User: A tryptophan sits in a loop beside a helical, largely acidic surface on this carbonic anhydrase from the Parcubacteria group. How do mutations in a nanobody aimed at that site fare?

Target: MSHVCSSLLMHCMDFRFGQAIKDFMSQKNLMNDADMVAMAGSAKNLVNPETRDFALKQIEISKTLHSTKTIHLMNHTDCGGYGGRQAFADEQAEYDKLTGDLKEARELITDQWPDLEVKLWLCKIGQADGQSTFAFETIE

Starting nanobody: QVQLVESGGGLVQAEGSLRLSCLVSGDILKDAAAGWYRQAPGKQREFVARIISEAYINYADSVRGRFTISKDNSKKTLYLQMGSLQPEDTAVYYCRLLVSSTYWGQGTQVTVSS

Backbone model:
Amino acid sequence: MSHVCSSLLMHCMDFRFGQAIKDFMSQKNLMNDADMVAMAGSAKNLVNPETRDFALKQIEISKTLHSTKTIHLMNHTDCGGYGGRQAFADEQAEYDKLTGDLKEARELITDQWPDLEVKLWLCKIGQADGQSTFAFETIE
Amino acid sequence: QVQLVESGGGLVQAEGSLRLSCLVSGDILKDAAAGWYRQAPGKQREFVARIISEAYINYADSVRGRFTISKDNSKKTLYLQMGSLQPEDTAVYYCRLLVSSTYWGQGTQVTVSS
């Protein structure tokens, strides 16, 4: 049996994501074709010195053992690993930090493994009609 | 306030050697993913070398085997040892630190004559 997949998806462990992550993976044709890494704070782990080597090791393992070519990094709003929404002065400050860490993480990955493609995502968690909503944005 | 000051550039003959230094004015080098970039006239800035940790060191293909990145946390200094220099290595070399924020130095000129 082949042990290959196209991608790795790194996302936050936040429990609100259960179905939303499955729906995202289905929409992107990642089901059964992506290594899944759920870490508190997601991309923060790639820029935090204490967690950085461990997070990079997950990517290295995926690349070397499963021939992964694409890394999907996803942060989300109201993330406990970043102190929640209340840790920020406003939505723009939160957006800038979450996307800044994604971009910084992409740079580290592509400098280490130039043959990997890195796609960045922000999931905005909101509320509509008493239910959580999830909007996925590509970050350039 | 953090400042990065490059030094050690200059004019050198082809096949020569230089060692660049980047002095870091804060106590952040030990935690930083640290690297060197260069920009030749009319070209985009390009990656040269990065040391994230002892386990993750990488070089651009064009310099692999000729350049060595290292850091000395006690001296708060990032180094780039450049050997077998060629005219194509002529550029302004910048150090860069990545730790919660990105910090750049002002650059040091390296000119390799044929």
């Amino acid at each position: 049996m082949s042990h290959v997949c196209s991608s790795l998806l790194m996302h936050c462990m936040d429990f609100r994501f259960g179905q939303a992550i499955k729906d995202f993976m289905s929409q992107k044709n990642l089901m059964n074709d992506a290594d899944m890494v759920a870490m508190a704070g997601s991309a923060k782990n790639l820029v935090n010195p204490e967690t950085r080597d461990f997070a990079l090791k997950q990517i290295e393992i995926s690349k070397t053992l499963h021939s992964t070519k694409t890394i999907h990094l996803m942060n989300h709003t109201d993330c406990g690993g970043y102190g929640g929404r209340q840790a920020f002065a406003d939505e723009q400050a939160e957006y800038d930090k979450l996307t800044g860490d994604l971009k910084e993480a992409r740079e580290l990955i592509t400098d280490q493994w130039p043959d990997l493609e890195v796609k960045l995502w922000l999931c905005k968690i909101g509320q509509a009609d008493g239910q959580s909503t999830f909007a996925f944005e590509t970050i350039e | 306030q953090v400042q990065l000051v490059e030094s050690g550039g200059g004019l050198v003959q082809a096949e020569g050697s230089l060692r660049l230094s980047c002095l870091v004015s804060g106590d952040i080098l030990k935690d930083a993913a640290a690297g060197w970039y260069r920009q030749a006239p009319g070209k985009q800035r390009e990656f040269v070398a990065r040391i994230i940790s002892e386990a993750y060191i990488n070089y651009a293909d064009s310099v692999r085997g000729r350049f060595t990145i290292s850091k000395d946390n006690s001296k708060k200094t990032l180094y780039l040892q450049m050997g077998s220099l060629q005219p194509e290595d002529t550029a302004v070399y910048y150090c860069r630190l990545l730790v919660s924020s990105t910090y750049w130095g002002q650059g040091t000129q390296v000119t390799v004559s044929s």

Reply: Every structure and outcome here comes from a prediction model, with no experimental check. Numbering runs sequentially along each chain rather than following an antibody scheme. Each candidate is compared with the parent sequence, meaning the best design up to that point.

User: What does S53G do in the binder's CDR2?

Reply: It is strongly disfavored by the calculation. The binder's S53 hydrogen bonds to the target's D53, and with glycine the model finds no reliable binding arrangement. Glycine removes the hydroxyl and makes the backbone more flexible, and either could unsettle the loop. The parent sequence stays.

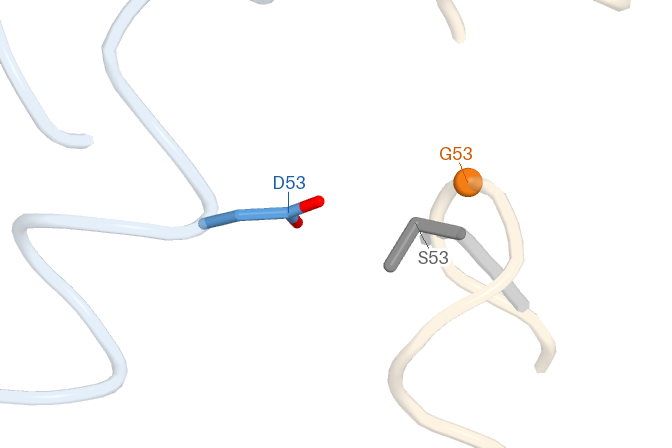
S53G is shown near the target's D53, with the old side chain in gray, the new one in orange and target residues in blue. These views use one predicted model apiece and draw its polar contacts as dashes; the discussion ignores those that don't recur across predictions.

User: What about D31P in CDR1 together with R96I in CDR3?

Reply: The pair brings a large predicted loss, and no dependable complex emerges. In the parent sequence, D31 rests against the target's P49 and hydrogen bonds through its backbone to the target's R52, while R96 forms a salt bridge with the target's E107. Proline constrains the backbone and isoleucine has no charge, so either could be responsible. Neither is kept.

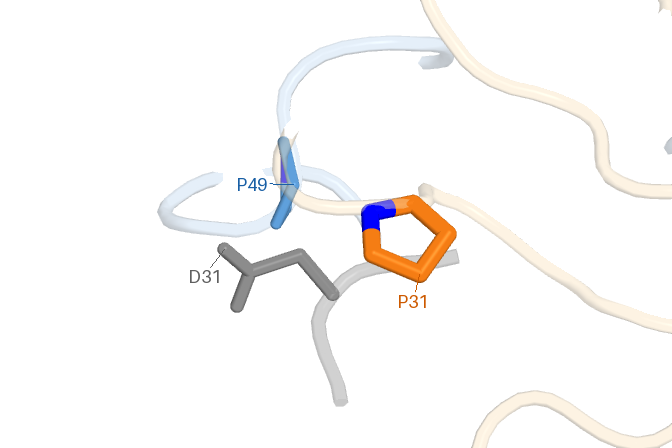
D31P is shown by the target's P49, with the variant laid onto the earlier design's pose.

User: How does Y56V in CDR2 do with L98Y in CDR3?

Reply: Predicted affinity is much lower, and the nanobody cannot be placed with confidence. Its Y56 normally lies against the target's D53, L56, Q112 and W113, hydrogen bonding to E60 and the K57 backbone. Valine is probably too short to cover that surface. The binder's L98 touches the target's E104 and L108, where tyrosine might crowd, but the effects cannot be separated. Both are dropped.

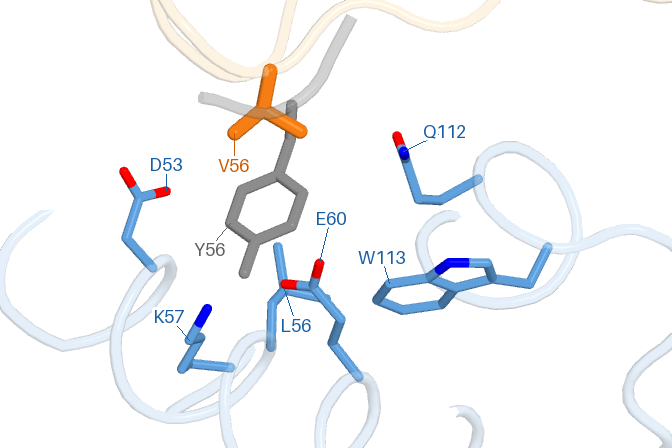
Y56V is overlaid on the earlier design's pose, among the target's D53, L56, K57, E60, Q112 and W113.

User: And R96K on its own?

Reply: The modelled interaction gets stronger. Lysine keeps the salt bridge to the target's E107, and the binder's T102 gains a hydrogen bond to the target's E104. The smaller charged tip may let CDR3 settle more comfortably against the acidic helix. This candidate becomes the parent sequence.

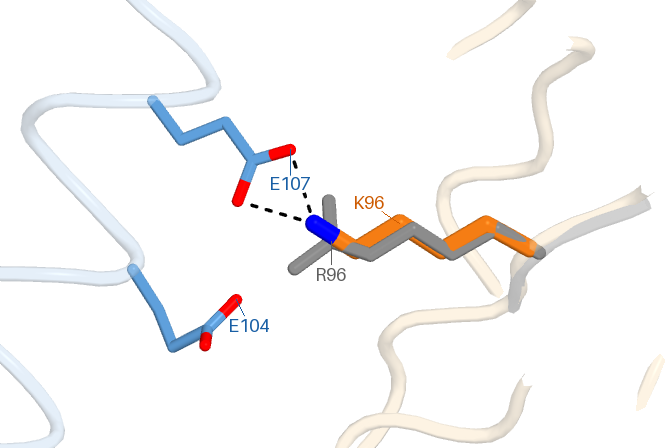
R96K is shown with the target's E104 and E107.

User: What happens with Y56L plus T102S?

Reply: The combination is computed to be very unfavorable. Leucine only grazes the target's D53 and Q112, giving up tyrosine's broad contact and hydrogen bonds, whereas serine at 102 still bonds to the target's E104. The binder's S53 and R50 also lose their links to the target's D53 and E107, respectively, despite some new contacts elsewhere. Losing the ring seems the likelier cause, though it is not isolated. The parent sequence stands.

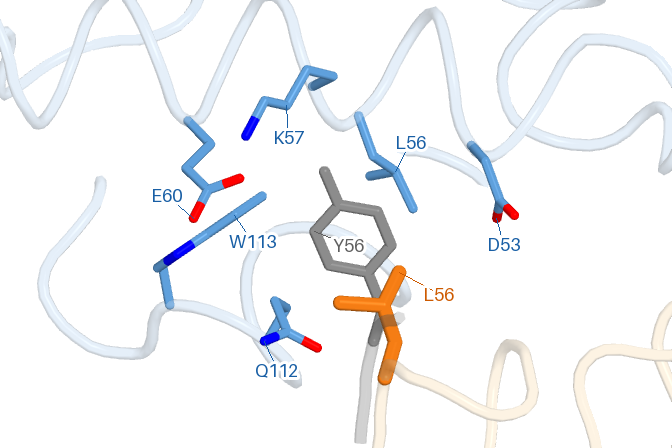
Y56L is shown among the target's D53, L56, K57, E60, Q112 and W113.

User: Suppose A33L in CDR1 is combined with K96R?

Reply: The calculation disfavors it heavily, and no convincing complex forms. The binder's A33 only brushes the target's R52 and L108, and K96 pairs with the target's E107. Restoring arginine makes this the starting nanobody plus A33L. Since the starting nanobody does dock, leucine is implicated, perhaps because it has too little room. Neither mutation carries forward.

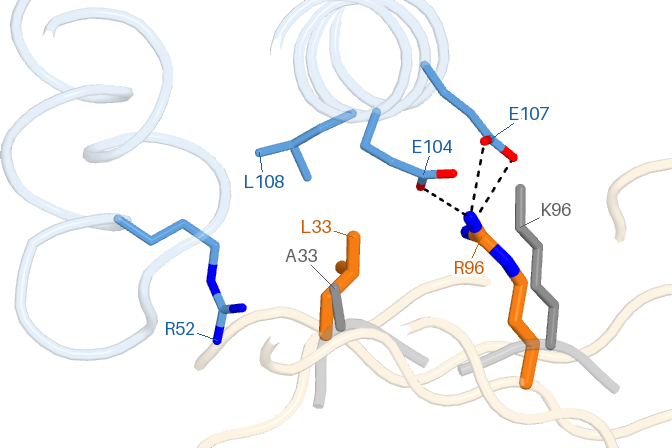
K96R and A33L are shown with the target's R52, E104, E107 and L108.

User: What does Y56F do?

Reply: Predicted affinity is lower. Phenylalanine still lies against the target's D53, L56, Q112 and W113, but it cannot hydrogen bond to E60 or the K57 backbone. Only the hydroxyl has been removed, so those bonds appear to add something beyond the ring's packing. Tyrosine stays.

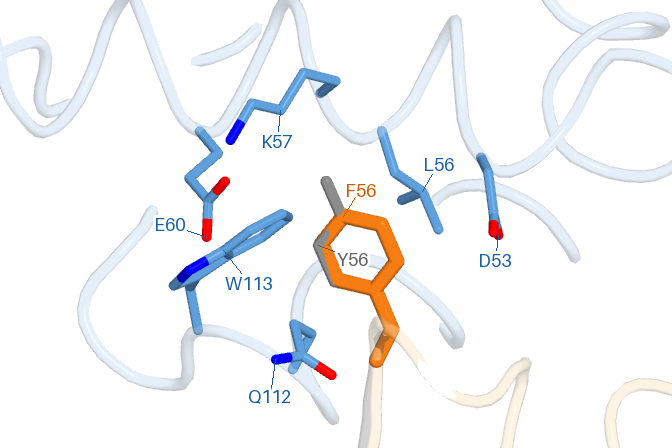
Y56F is shown with the target's D53, L56, K57, E60, Q112 and W113.

User: How about I57T in CDR2 with K96N?

Reply: This is a predicted gain. Isoleucine at 57 hardly reaches the target's Q112, while threonine hydrogen bonds to it through the backbone. Asparagine at 96 gives up the salt bridge to the target's E107 and makes no lasting contact.

CDR3 compensates in part: its L98 meets the target's E107, V99 bonds to E104 and S100 to the V47 backbone, although T102 loses its bond to E104. Neither mutation can take sole credit, but a charge at 96 is evidently not essential in the model. Both enter the parent sequence.

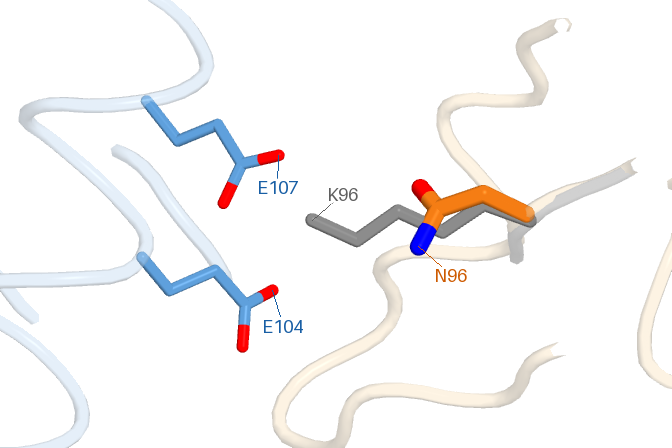
K96N is shown beside the target's E104 and E107.

User: And T57S with N96K?

Reply: The calculation favors this candidate. Serine keeps the backbone hydrogen bond to the target's Q112, and lysine now bridges to both E104 and E107. The binder's Y37 gains packing against the target's E107, and R50 against L108, while the binder's L98 trades those residues for V47.

This candidate becomes the parent sequence. It differs from the earlier R96K design only by I57S, so serine is preferred over isoleucine there, possibly because a small polar side chain lets the backbone approach the target's Q112.

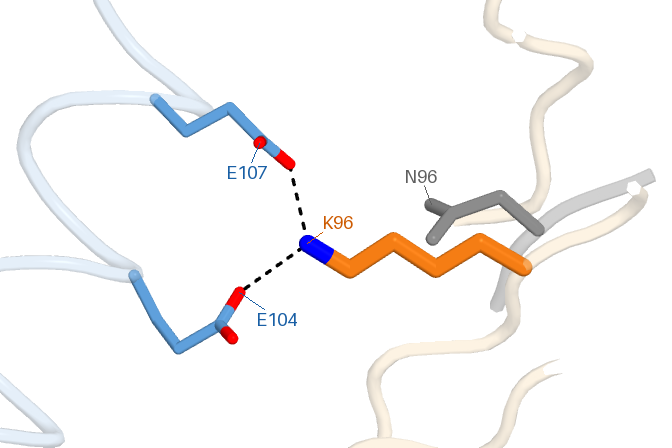
N96K is shown with the target's E104 and E107.

User: What does K96R alone do in this background?

Reply: The modelled interaction gets much weaker. Arginine still bridges to the target's E104 and E107, so its own contacts do not explain the drop. However, the binder's Y37 and R50 both lose their hold on E107. The bulkier guanidinium group may displace neighbors that share this glutamate. Lysine is retained.

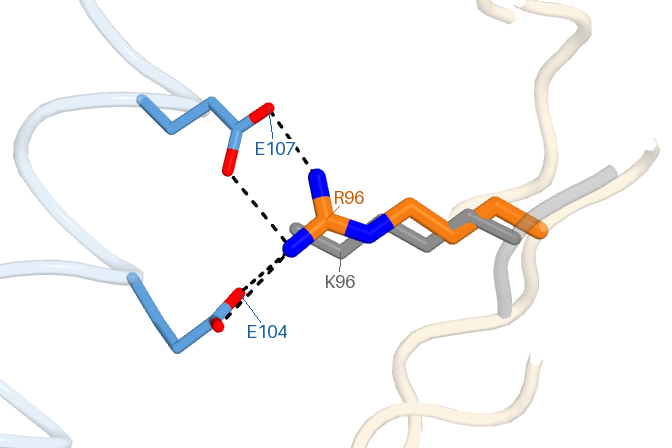
K96R is shown beside the target's E104 and E107.

User: What comes of S53A and S57N, both in CDR2?

Reply: A large predicted loss follows. Alanine cannot hydrogen bond to the target's D53 through its side chain, and asparagine loses the backbone bond to Q112, leaving only glancing contacts. The binder's R50 shifts toward the target's Q112 and L108 backbone, abandoning its salt bridges with E107 and D111. Either mutation might cause that shift, and both serines stay.

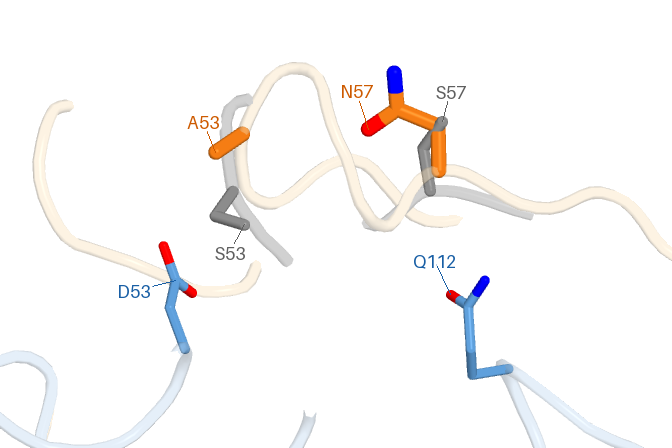
S53A and S57N are shown with the target's D53 and Q112.

User: What about R50Y with N58L, also in CDR2?

Reply: They are computed to be highly unfavorable, leaving no trustworthy placement. The binder's R50 normally pairs with the target's E107 and D111, and N58 hydrogen bonds to the backbone at D111 and Q112. Tyrosine lacks the charge and leucine lacks the amide, so the pair probably strips polar partners from the end of that helix. The parent sequence is unchanged.

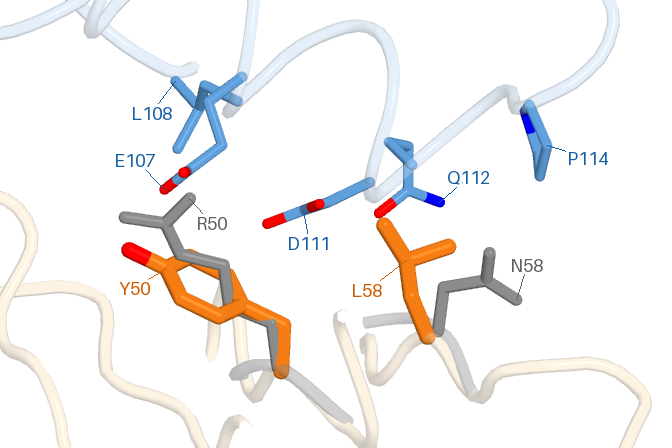
R50Y and N58L are laid onto the earlier design's pose, near the target's E107, L108, D111, Q112 and P114.

User: And A33L paired with S57I?

Reply: Predicted affinity falls sharply, with no well-defined complex. Leucine replaces the small alanine near the target's R52 and L108, and isoleucine replaces the serine whose backbone bonds to Q112. Earlier designs dock with isoleucine at 57, so crowding at 33 is again the likelier reason docking fails. Both are discarded.

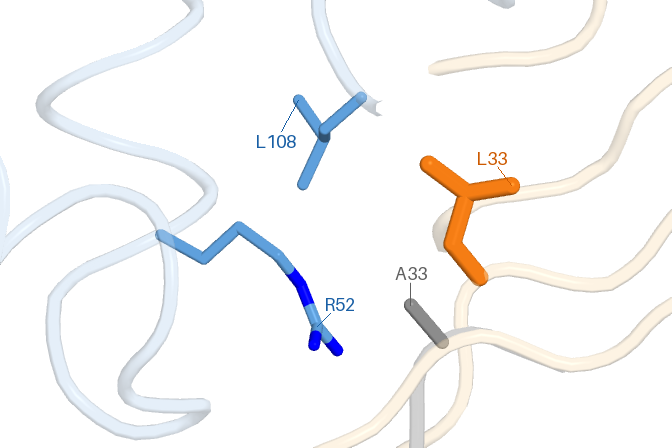
A33L is shown near the target's R52 and L108.

User: How does R50F fare with I52Q in CDR2?

Reply: The pair is strongly disfavored by the calculation. Phenylalanine still touches the target's L108 and D111 but cannot form arginine's salt bridges. Glutamine keeps the backbone bond to the target's R52 and adds one to the L108 backbone, yet loses isoleucine's packing against R52 and L56. The binder's K96 picks up the target's D111, apparently too little to offset the lost charge and nonpolar contact. Neither is adopted.

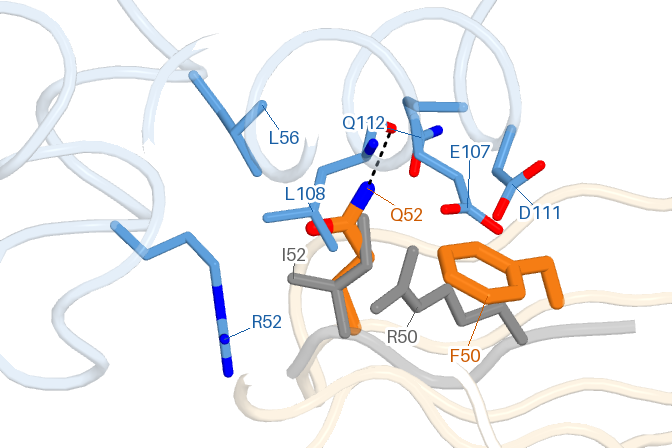
I52Q and R50F are shown with the target's R52, L56, E107, L108, D111 and Q112.

User: What do S57M and N58R do together?

Reply: The modelled interaction weakens greatly. Methionine loses the backbone bond to the target's Q112. Arginine leans on the target's Q112 and P114 but lacks asparagine's hydrogen bonds to the backbone, and some CDR3 contacts disappear too. Short polar side chains seem to fit here better than long ones, although the individual effects are unresolved. The parent sequence holds.

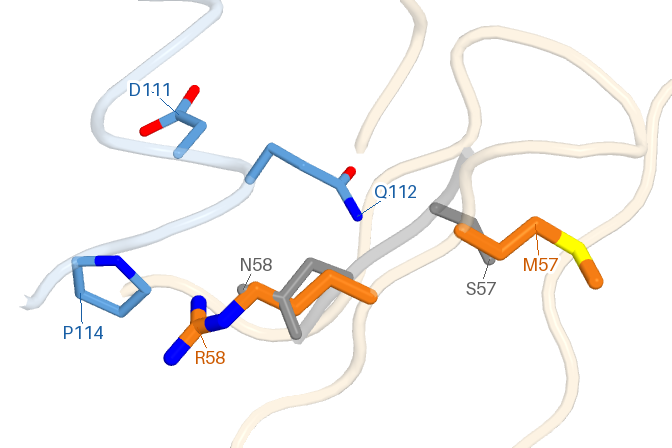
N58R and S57M are shown with the target's D111, Q112 and P114.

User: And D31E with A33D in CDR1?

Reply: The result is a predicted loss. Glutamate keeps the backbone bond to the target's R52 but no longer rests on P49. Aspartate at 33 presses against R52 without forming a salt bridge, so its charge may go uncompensated. The binder's Y37 also loses its hydrogen bond to the target's E107. Neither mutation is kept.

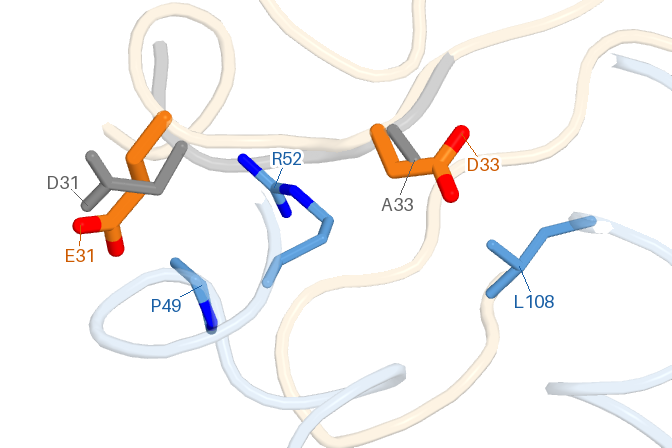
D31E and A33D are shown with the target's P49, R52 and L108.

User: Which design comes out best overall?

Reply: It is the starting nanobody with I57S and R96K, which the calculation favors by a wide margin over the start, with a confidently modelled interface.

Final nanobody: QVQLVESGGGLVQAEGSLRLSCLVSGDILKDAAAGWYRQAPGKQREFVARIISEAYSNYADSVRGRFTISKDNSKKTLYLQMGSLQPEDTAVYYCKLLVSSTYWGQGTQVTVSS

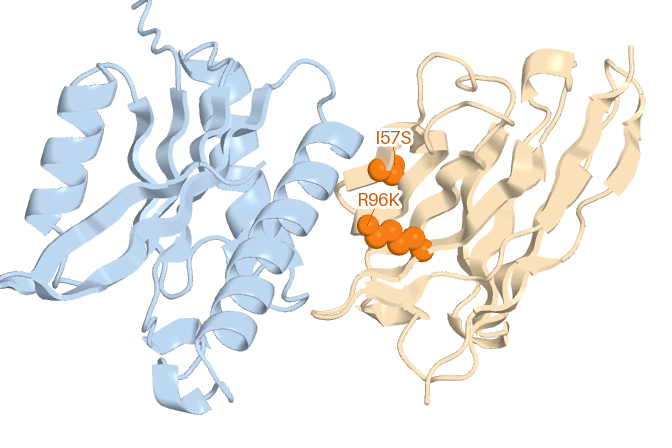
The whole final complex shows the target in pale blue, the binder in pale orange and the side chains that differ from the start as orange spheres.

User: So what does this target want from a binder?

Reply: The predictions favor meeting the target's E104, E107 and D111 with the binder's R50 and K96, supported by framework Y37 and F47. They favor tyrosine at binder position 56, with its ring against the target's L56 and W113 and its hydroxyl available for E60. Around it, the favored designs have nonpolar I52 against the target's L56 and L108, S53 bonding to D53, and short polar S57 and N58 by Q112. CDR3 extends the interface toward the target's V47 and P49.

The predictions argue against arginine in place of K96, bulk at binder position 33, and removing the hydroxyl at 53 or 56. More tentatively, since the evidence comes from paired mutations, they disfavor losing the charge at 50, the ring at 56, or the short side chains at 57 and 58.